# A minibinder for a Nocardiaceae DUF2505 domain-containing protein

Target sequence: MPKSFHFDIEFKYPIDDVHRTLTDPSYWKVRLGDLYATSDIEVGDGSIEVSVSEEIDSASLPNLVAKVAPSRLGLTRVDHWGPLSGGKAAGSVTGIAHGLPIRIETTLDLTAAESCTRLVVDGTAEVKMPIIGGQIEKLLKKTVEDLLGRDRDAVESFLA

Starting binder sequence: MTEEEYKALSSAEQREVRRNADLLKIYGRLADYGEEQGLSEEEFKKIAKPAAIIAVFLISLFVL

Backbone model:
Amino acid sequence: MPKSFHFDIEFKYPIDDVHRTLTDPSYWKVRLGDLYATSDIEVGDGSIEVSVSEEIDSASLPNLVAKVAPSRLGLTRVDHWGPLSGGKAAGSVTGIAHGLPIRIETTLDLTAAESCTRLVVDGTAEVKMPIIGGQIEKLLKKTVEDLLGRDRDAVESFLA
Amino acid sequence: MTEEEYKALSSAEQREVRRNADLLKIYGRLADYGEEQGLSEEEFKKIAKPAAIIAVFLISLFVL
Repeated sequence: MPKSFHFDIEFKYPIDDVHRTLTDPSYWKVRLGDLYATSDIEVGDGSIEVSVSEEIDSASLPNLVAKVAPSRLGLTRVDHWGPLSGGKAAGSVTGIAHGLPIRIETTLDLTAAESCTRLVVDGTAEVKMPIIGGQIEKLLKKTVEDLLGRDRDAVESFLA
Repeated sequence: MTEEEYKALSSAEQREVRRNADLLKIYGRLADYGEEQGLSEEEFKKIAKPAAIIAVFLISLFVL
């Protein structure tokens, strides 16, 4: 059974600013750094789709982790944001691992909250590996939450 | 590493540093969990391997 997660994240900026940033290829150029040159970015009318791939060699990982990781991990992430309408915008993030049975599908809902912006994240992680205990699952979900907070911080840094 | 040294790195190097810091943090929390549960070394390895693979994927995916 797919594992589900739900997060509620706040941007301390109005939704017009947040949505403009998320649909701005200049933001993604800063965000992606060296990966920008090999990314595929399609800009629409108030919308965007960003596709990024990376190959990670186990030699670049900490020794403790490298001992259990595959020698090479390929991954692709696709972000989509639709237009802002009625104080709301919808988006998605899809992530896949190449050669491992791991997939993440996430829906994103951006809504105005006075002078701030609320992001609701609903996602599922499909992992066809032996089920790990509930405490380990909780640790991994907390990690995702922390990483999403970094995404929020990146948007806010771009706006500042 | 100092903040100044970090900011001098290329974007690829910065991504690697952050990924590895997060992986070590997760591994430490996993080790703490194993200790709290009284797991043997073999029992810990059985949960640590799949957890580490998943963590590498998640952290790498969300650092993009």

The site on this DUF2505 protein is a largely hydrophobic groove, with strands for a floor and helices and loops for walls. The 64-residue binder lays helix 3 in the groove, while helix 2 runs past charged target residues such as Asp34, Glu54 and Arg150.

All structures and binding effects here come from evaluating computer models, and none is measured. Each candidate is compared with the template, the best design so far. Changes always name binder residues.

## Helix 2 and the polar rim

Would Arg19→Val with Asn20→Ser bind more weakly than the template, or more strongly?

Result: Much more weakly, by prediction. In the template, binder Arg19 forms a salt bridge with target Glu54, and binder Asn20 hydrogen-bonds to the backbone of target Ser60. Valine cannot supply that charge, but the candidate has no reliable model, so the cause is uncertain.

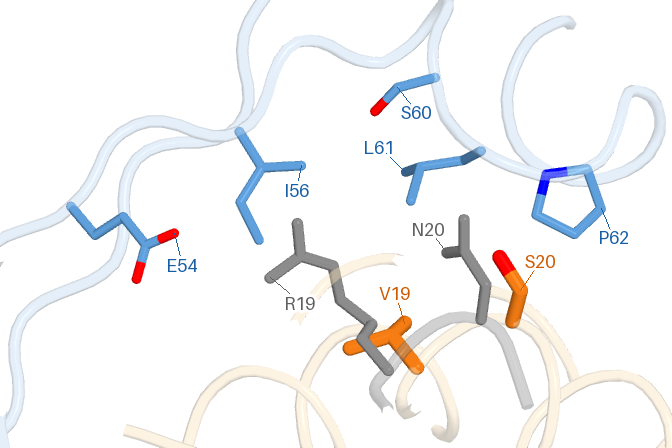
Arg19→Val and Asn20→Ser near target Glu54, Ser60 and Pro62, with old side chains gray, new ones orange and target residues blue. Dashes in these pictures mark polar contacts in a single prediction; the text goes by what most predictions agree on, which may be fewer bonds.

Does Arg19→Val with Asn20→Phe leave affinity intact?

Result: No, predicted affinity drops. This candidate also cannot be placed with confidence. Losing the salt bridge may contribute both times, but position 20 changes too, and phenylalanine cannot donate asparagine's hydrogen bond.

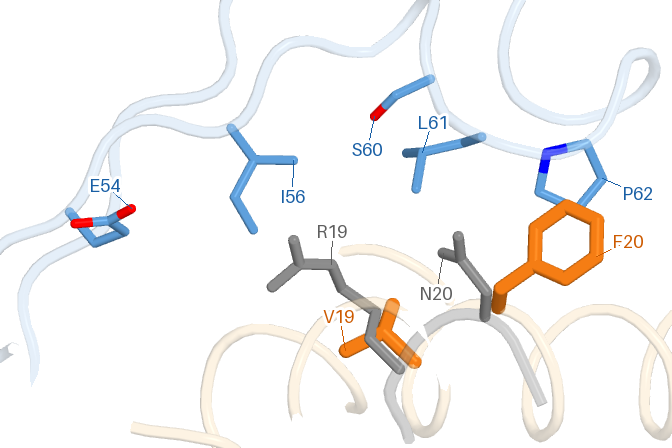
Arg19→Val and Asn20→Phe near target Glu54, Ile56 and Ser60.

What would you expect Ala12→Ser with Asn20→Arg to do to binding?

Result: Probably nothing, as the predictions are about level. Binder residue 12 still bonds to target Asp34 through its backbone. Binder Arg20 keeps the hydrogen bond to target Ser60 and adds one to the backbone of target Leu61, suggesting that another donor can stand in for asparagine. Neither change is kept.

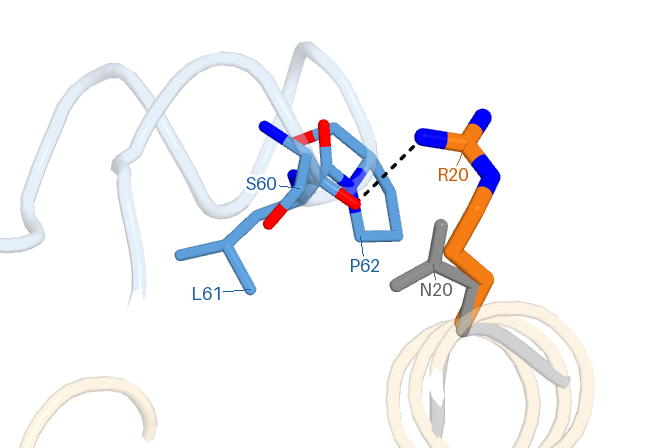
Asn20→Arg beside target Ser60, Leu61 and Pro62.

What happens to binding with Glu16→Gln?

Result: It is predicted to stay put. Either side chain rests against target Ser60, so the charge seems to matter little. The template keeps Glu16.

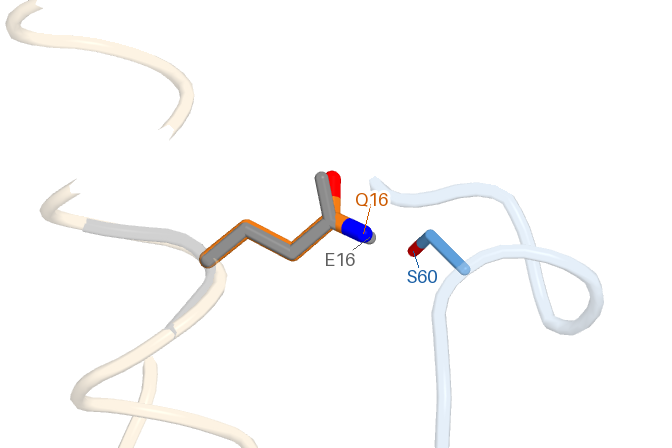
Glu16→Gln beside target Ser60.

## The groove and its borders

Would Ile53→Gln weaken binding or strengthen it?

Result: Strengthen it, the models suggest. Isoleucine touches target Pro70 and Met129. Glutamine keeps the Met129 contact, meets target Val68 and Leu100, and hydrogen-bonds to the Val68 backbone. Even among greasy side chains, an accessible backbone can offer a polar partner, which may explain the gain. This candidate becomes the template.

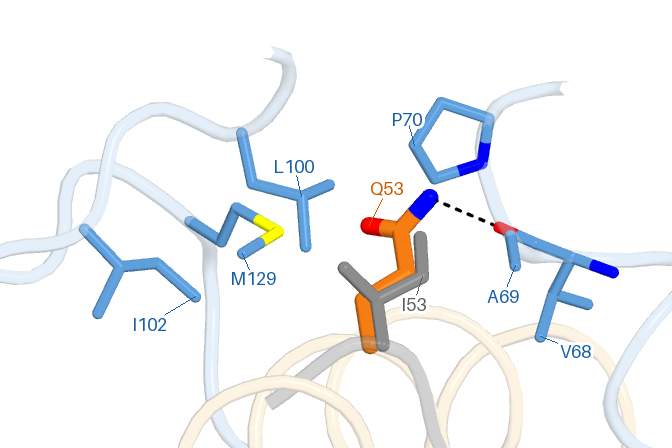
Ile53→Gln among target Val68, Pro70, Leu100 and Met129.

Does affinity survive Ile54→Met with Leu61→Asn?

Result: No, computed affinity falls sharply. Binder Met54 keeps target Val127 but trades Ile102 and Leu140 for Met129. Binder Asn61 retains its backbone bond to target Arg77, while its packing shifts from Arg77 and Gly95 to Ile104. An amide on this nonpolar floor may be costly, though either change could be responsible.

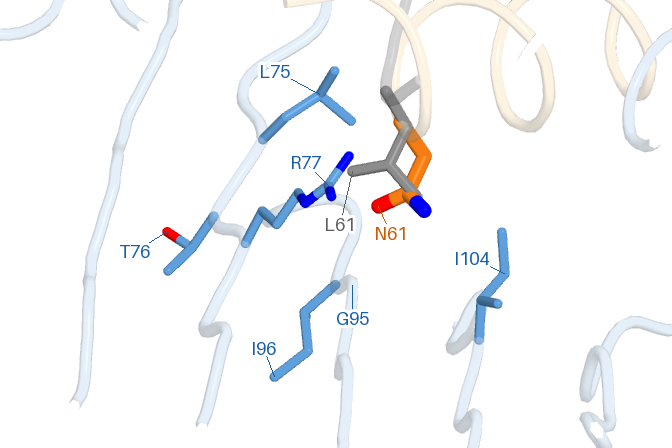
Leu61→Asn near target Arg77, Gly95 and Ile104.

What, if anything, should Phe57→Met do to binding?

Result: It is expected to weaken it. The ring spreads over target Leu75, Gly95 to Ala97, and Ile102 to Ile104. Methionine loses Leu75, Gly95 and Ile96, suggesting that a slim hydrophobic chain covers these strands less well than a broad ring.

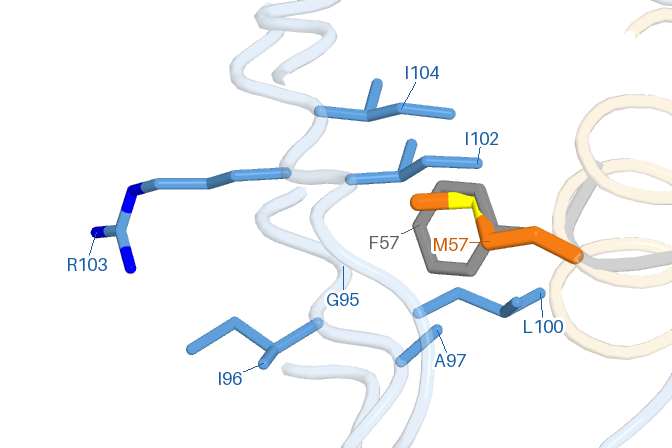
Phe57→Met over target Gly95, Ala97, Ile102 and Ile104.

What becomes of binding with Phe57→Asn and Leu64→His?

Result: It goes down steeply in the prediction. Binder Asn57 bonds to the backbone of target Leu100 but keeps only Ala97 and Ile102 of the ring's partners. Binder His64 bonds to target Arg31 and Asp151 while leaving Glu54 and Arg77. The new hydrogen bonds apparently cannot repay the lost packing, though the two effects are not separated.

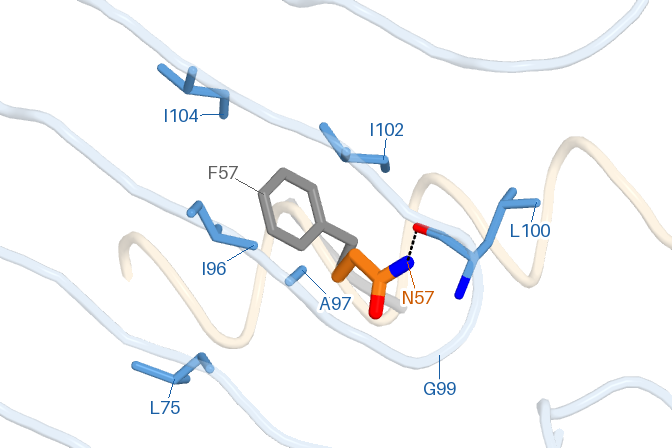
Phe57→Asn near target Ala97, Leu100 and Ile102.

Would Leu30→Phe with Leu64→Glu bind more weakly or more strongly?

Result: Far more weakly, as computed. In the template, binder Leu30 lies against target Ile136 and Leu139, and binder Leu64 against target Glu54 and Arg77. A ring might crowd the first spot, or a carboxylate repel Glu54, but without a dependable bound structure both ideas are conjecture.

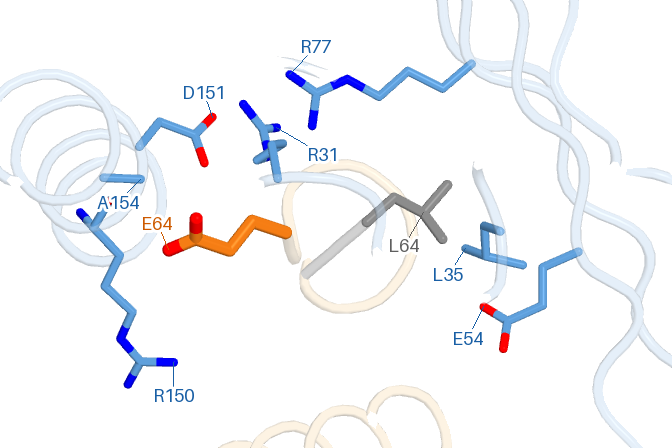
Leu64→Glu, laid onto the template's pose, near target Arg31, Glu54 and Arg77.

Does Leu61→Gln preserve affinity?

Result: No, modelled affinity drops heavily. The backbone bond to target Arg77 survives, but contact with target Gly95 goes. This lone change suggests that the position needs nonpolar packing as well as its hydrogen bond.

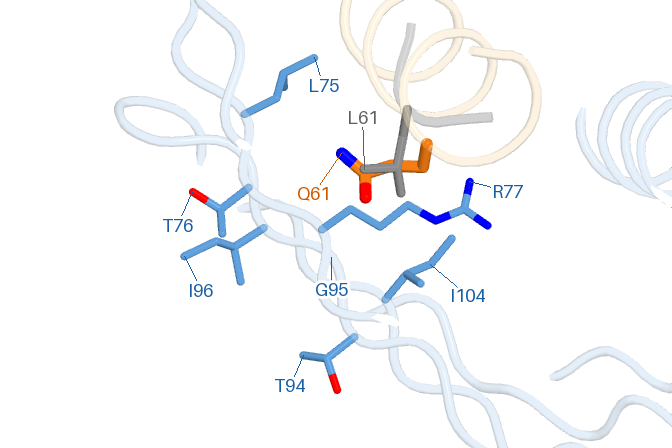
Leu61→Gln near target Leu75, Arg77 and Gly95.

What would you expect from Asn20→Tyr with Ile54→Trp?

Result: Weaker binding is predicted. Binder Tyr20 lacks the hydrogen bond to target Ser60. Binder Trp54 reaches target Lys3 and Ile132 but leaves Ile102, and binder Gln53 loses its bond to target Val68. The bulky indole may disturb its neighbor, although neither change can be blamed alone.

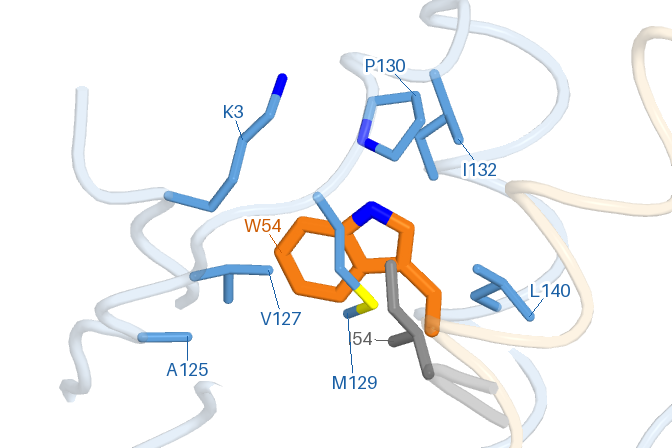
Ile54→Trp among target Lys3, Val127, Ile132 and Leu140.

What happens to binding with Ile26→Phe?

Result: It is predicted to go up. From helix 2, isoleucine meets target Leu139 and Thr143, whereas the ring meets Leu139 and Leu140. The larger side chain plausibly fits this hydrophobic wall better. Phe26 joins Gln53 in the template.

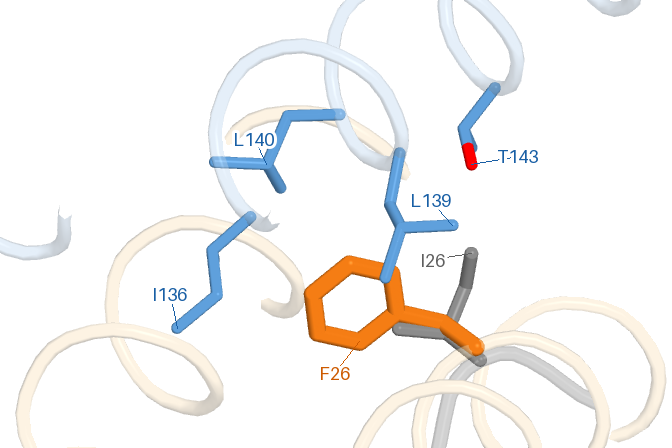
Ile26→Phe beside target Leu139, Leu140 and Thr143.

Would the Leu61→Lys candidate bind more weakly or more strongly?

Result: Much more weakly, according to the models. Lysine holds the backbone bond to target Arg77 but gives up leucine's packing against Arg77, Gly95 and Ile104. A positive charge probably suits neither the nonpolar floor nor the nearby arginine.

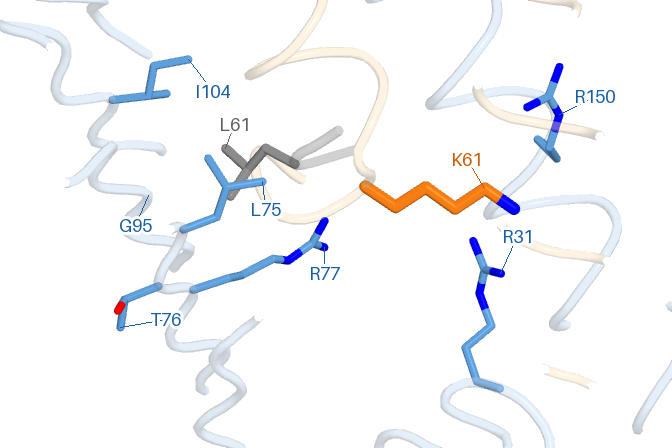
Leu61→Lys near target Arg77, Gly95 and Ile104.

## The rim around target Ser60 and Arg150

Does Asn20→Leu leave affinity intact?

Result: No, predicted affinity falls. Leucine still touches target Pro62 but cannot bond to the Ser60 backbone, and binder Leu23 and Leu24 lose nearby contacts. Since the Arg20 candidate keeps that bond and holds level, a donor that reaches the backbone appears useful here.

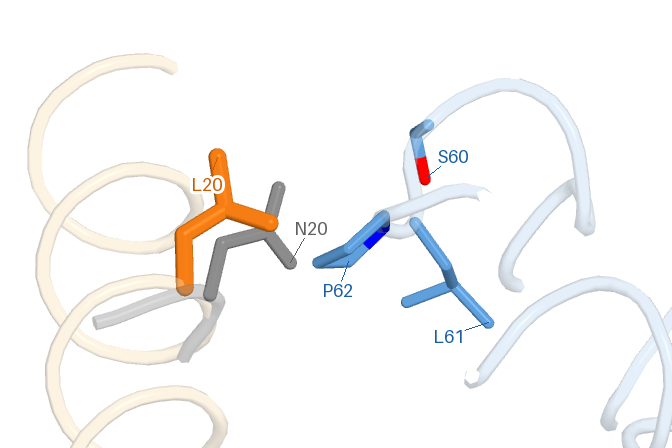
Asn20→Leu beside target Ser60, Leu61 and Pro62.

What should Asp22→Leu with Ala55→Ser do to binding?

Result: Probably nothing, going by the computation. Binder residue 22 exchanges a salt bridge with target Arg150 for contact with target Leu147, perhaps an even trade. Binder residue 55 only grazes target Leu140 in either form. The template stands.

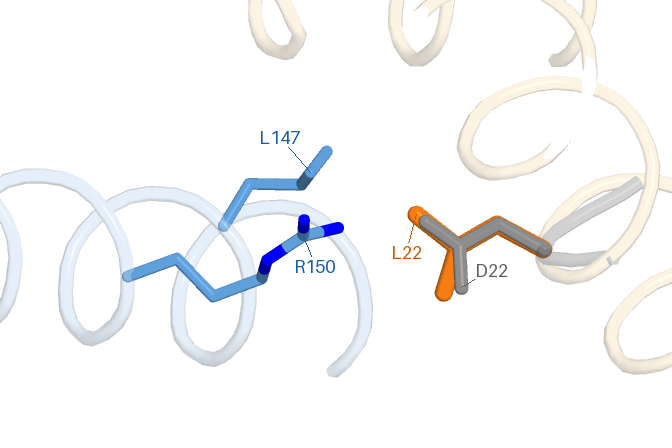
Asp22→Leu near target Leu147 and Arg150.

What happens when Glu16→Gln is made on this template?

Result: Predicted binding again holds steady. Glutamine sits more closely against target Ser60, while binder Arg19 loses its hydrogen bond to that serine. The negative charge still looks dispensable, and the change is not kept.

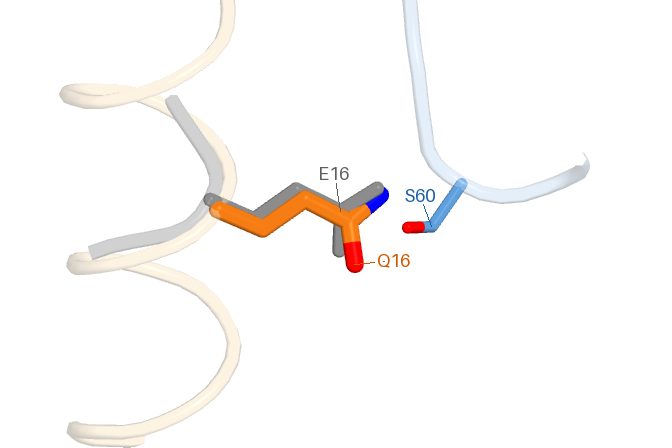
Glu16→Gln next to target Ser60.

## Along helix 3

Would Leu61→Ile bind more weakly or more strongly?

Result: Probably neither, as the two are modelled as roughly equal. Isoleucine keeps the backbone bond to target Arg77 and nestles against Leu75, Arg77 and Gly95. Set beside the polar replacements, this points to a need for hydrophobic bulk, with some freedom in branching. The template retains leucine.

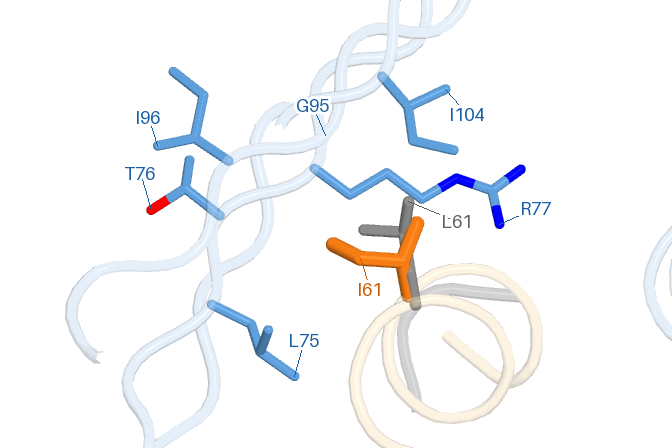
Leu61→Ile among target Leu75, Arg77 and Gly95.

Does Val56→Ile with Val63→Gly leave affinity where it is?

Result: No, predicted affinity rises greatly. Binder Val56 touches only target Leu61, while the longer isoleucine also reaches target Val65, Ala69 and Leu73. Binder residue 63 hardly meets target Leu147 before or after. Better filling of the hydrophobic wall is a plausible cause, but neither change is tested alone. Both enter the template.

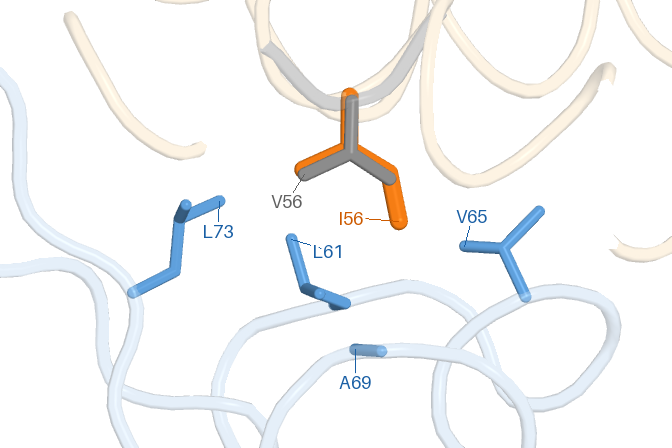
Val56→Ile among target Leu61, Val65, Ala69 and Leu73.

What would you expect Ala51→Ile with Leu61→Pro to do?

Result: Weaken binding severely, by prediction. No trustworthy complex emerges, so contacts cannot explain it. Proline may distort helix 3 where its backbone bonds to target Arg77, and isoleucine may crowd target Ile132, Ile136 and Leu140, which binder Ala51 just brushes.

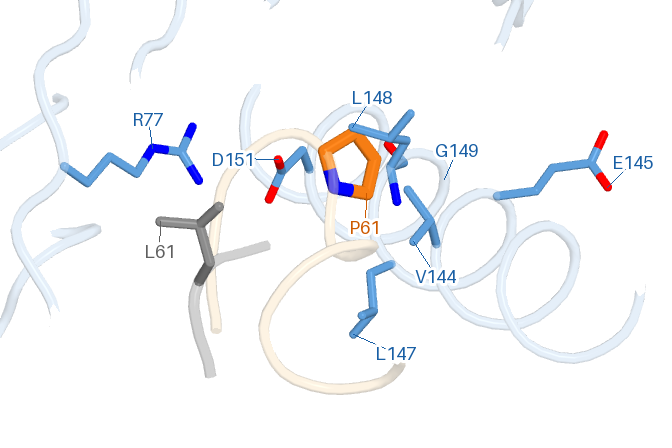
Leu61→Pro, laid onto the template's pose, with target Arg77, Val144 and Leu148.

## The whole interface

The best design carries Ile26→Phe, Ile53→Gln, Val56→Ile and Val63→Gly. Its interface is confidently modelled, and it is predicted to bind far better than the starting binder.

Final binder sequence: MTEEEYKALSSAEQREVRRNADLLKFYGRLADYGEEQGLSEEEFKKIAKPAAQIAIFLISLFGL

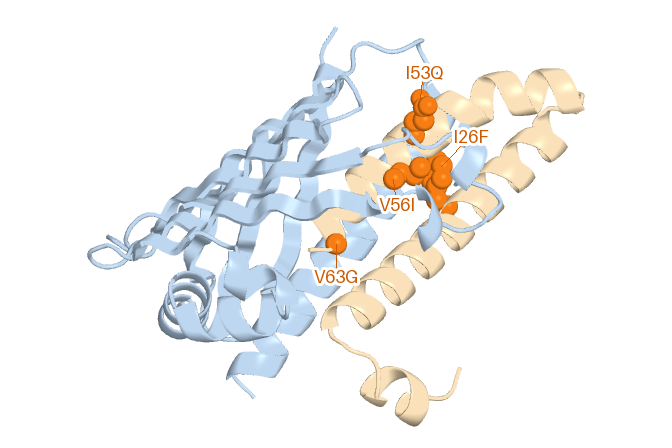
The final complex, with the target pale blue, the binder pale orange and side chains that differ from the start as orange spheres.

The predictions favor a hydrophobic helix 3 fitted to the groove. On the binder, that means a broad ring at 57 and leucine or isoleucine at 61 over the strands, with Ile54, Leu58 and Phe62 packed alongside. They also favor Phe26 against one wall and Ile56, tested only together with Gly63, against the other.

Polar side chains are favored where they reach the target's backbone, as glutamine does at binder position 53 and asparagine or arginine at 20. Binder Arg19 seems worth keeping opposite target Glu54, though the evidence comes from paired changes, while positions 12, 16, 22 and 55 tolerate the replacements tried. The predictions argue against polar or charged side chains at binder position 61, losing the ring at 57 and a nonpolar residue at 20. Less certainly, they also disfavor methionine or tryptophan at 54 and proline at 61.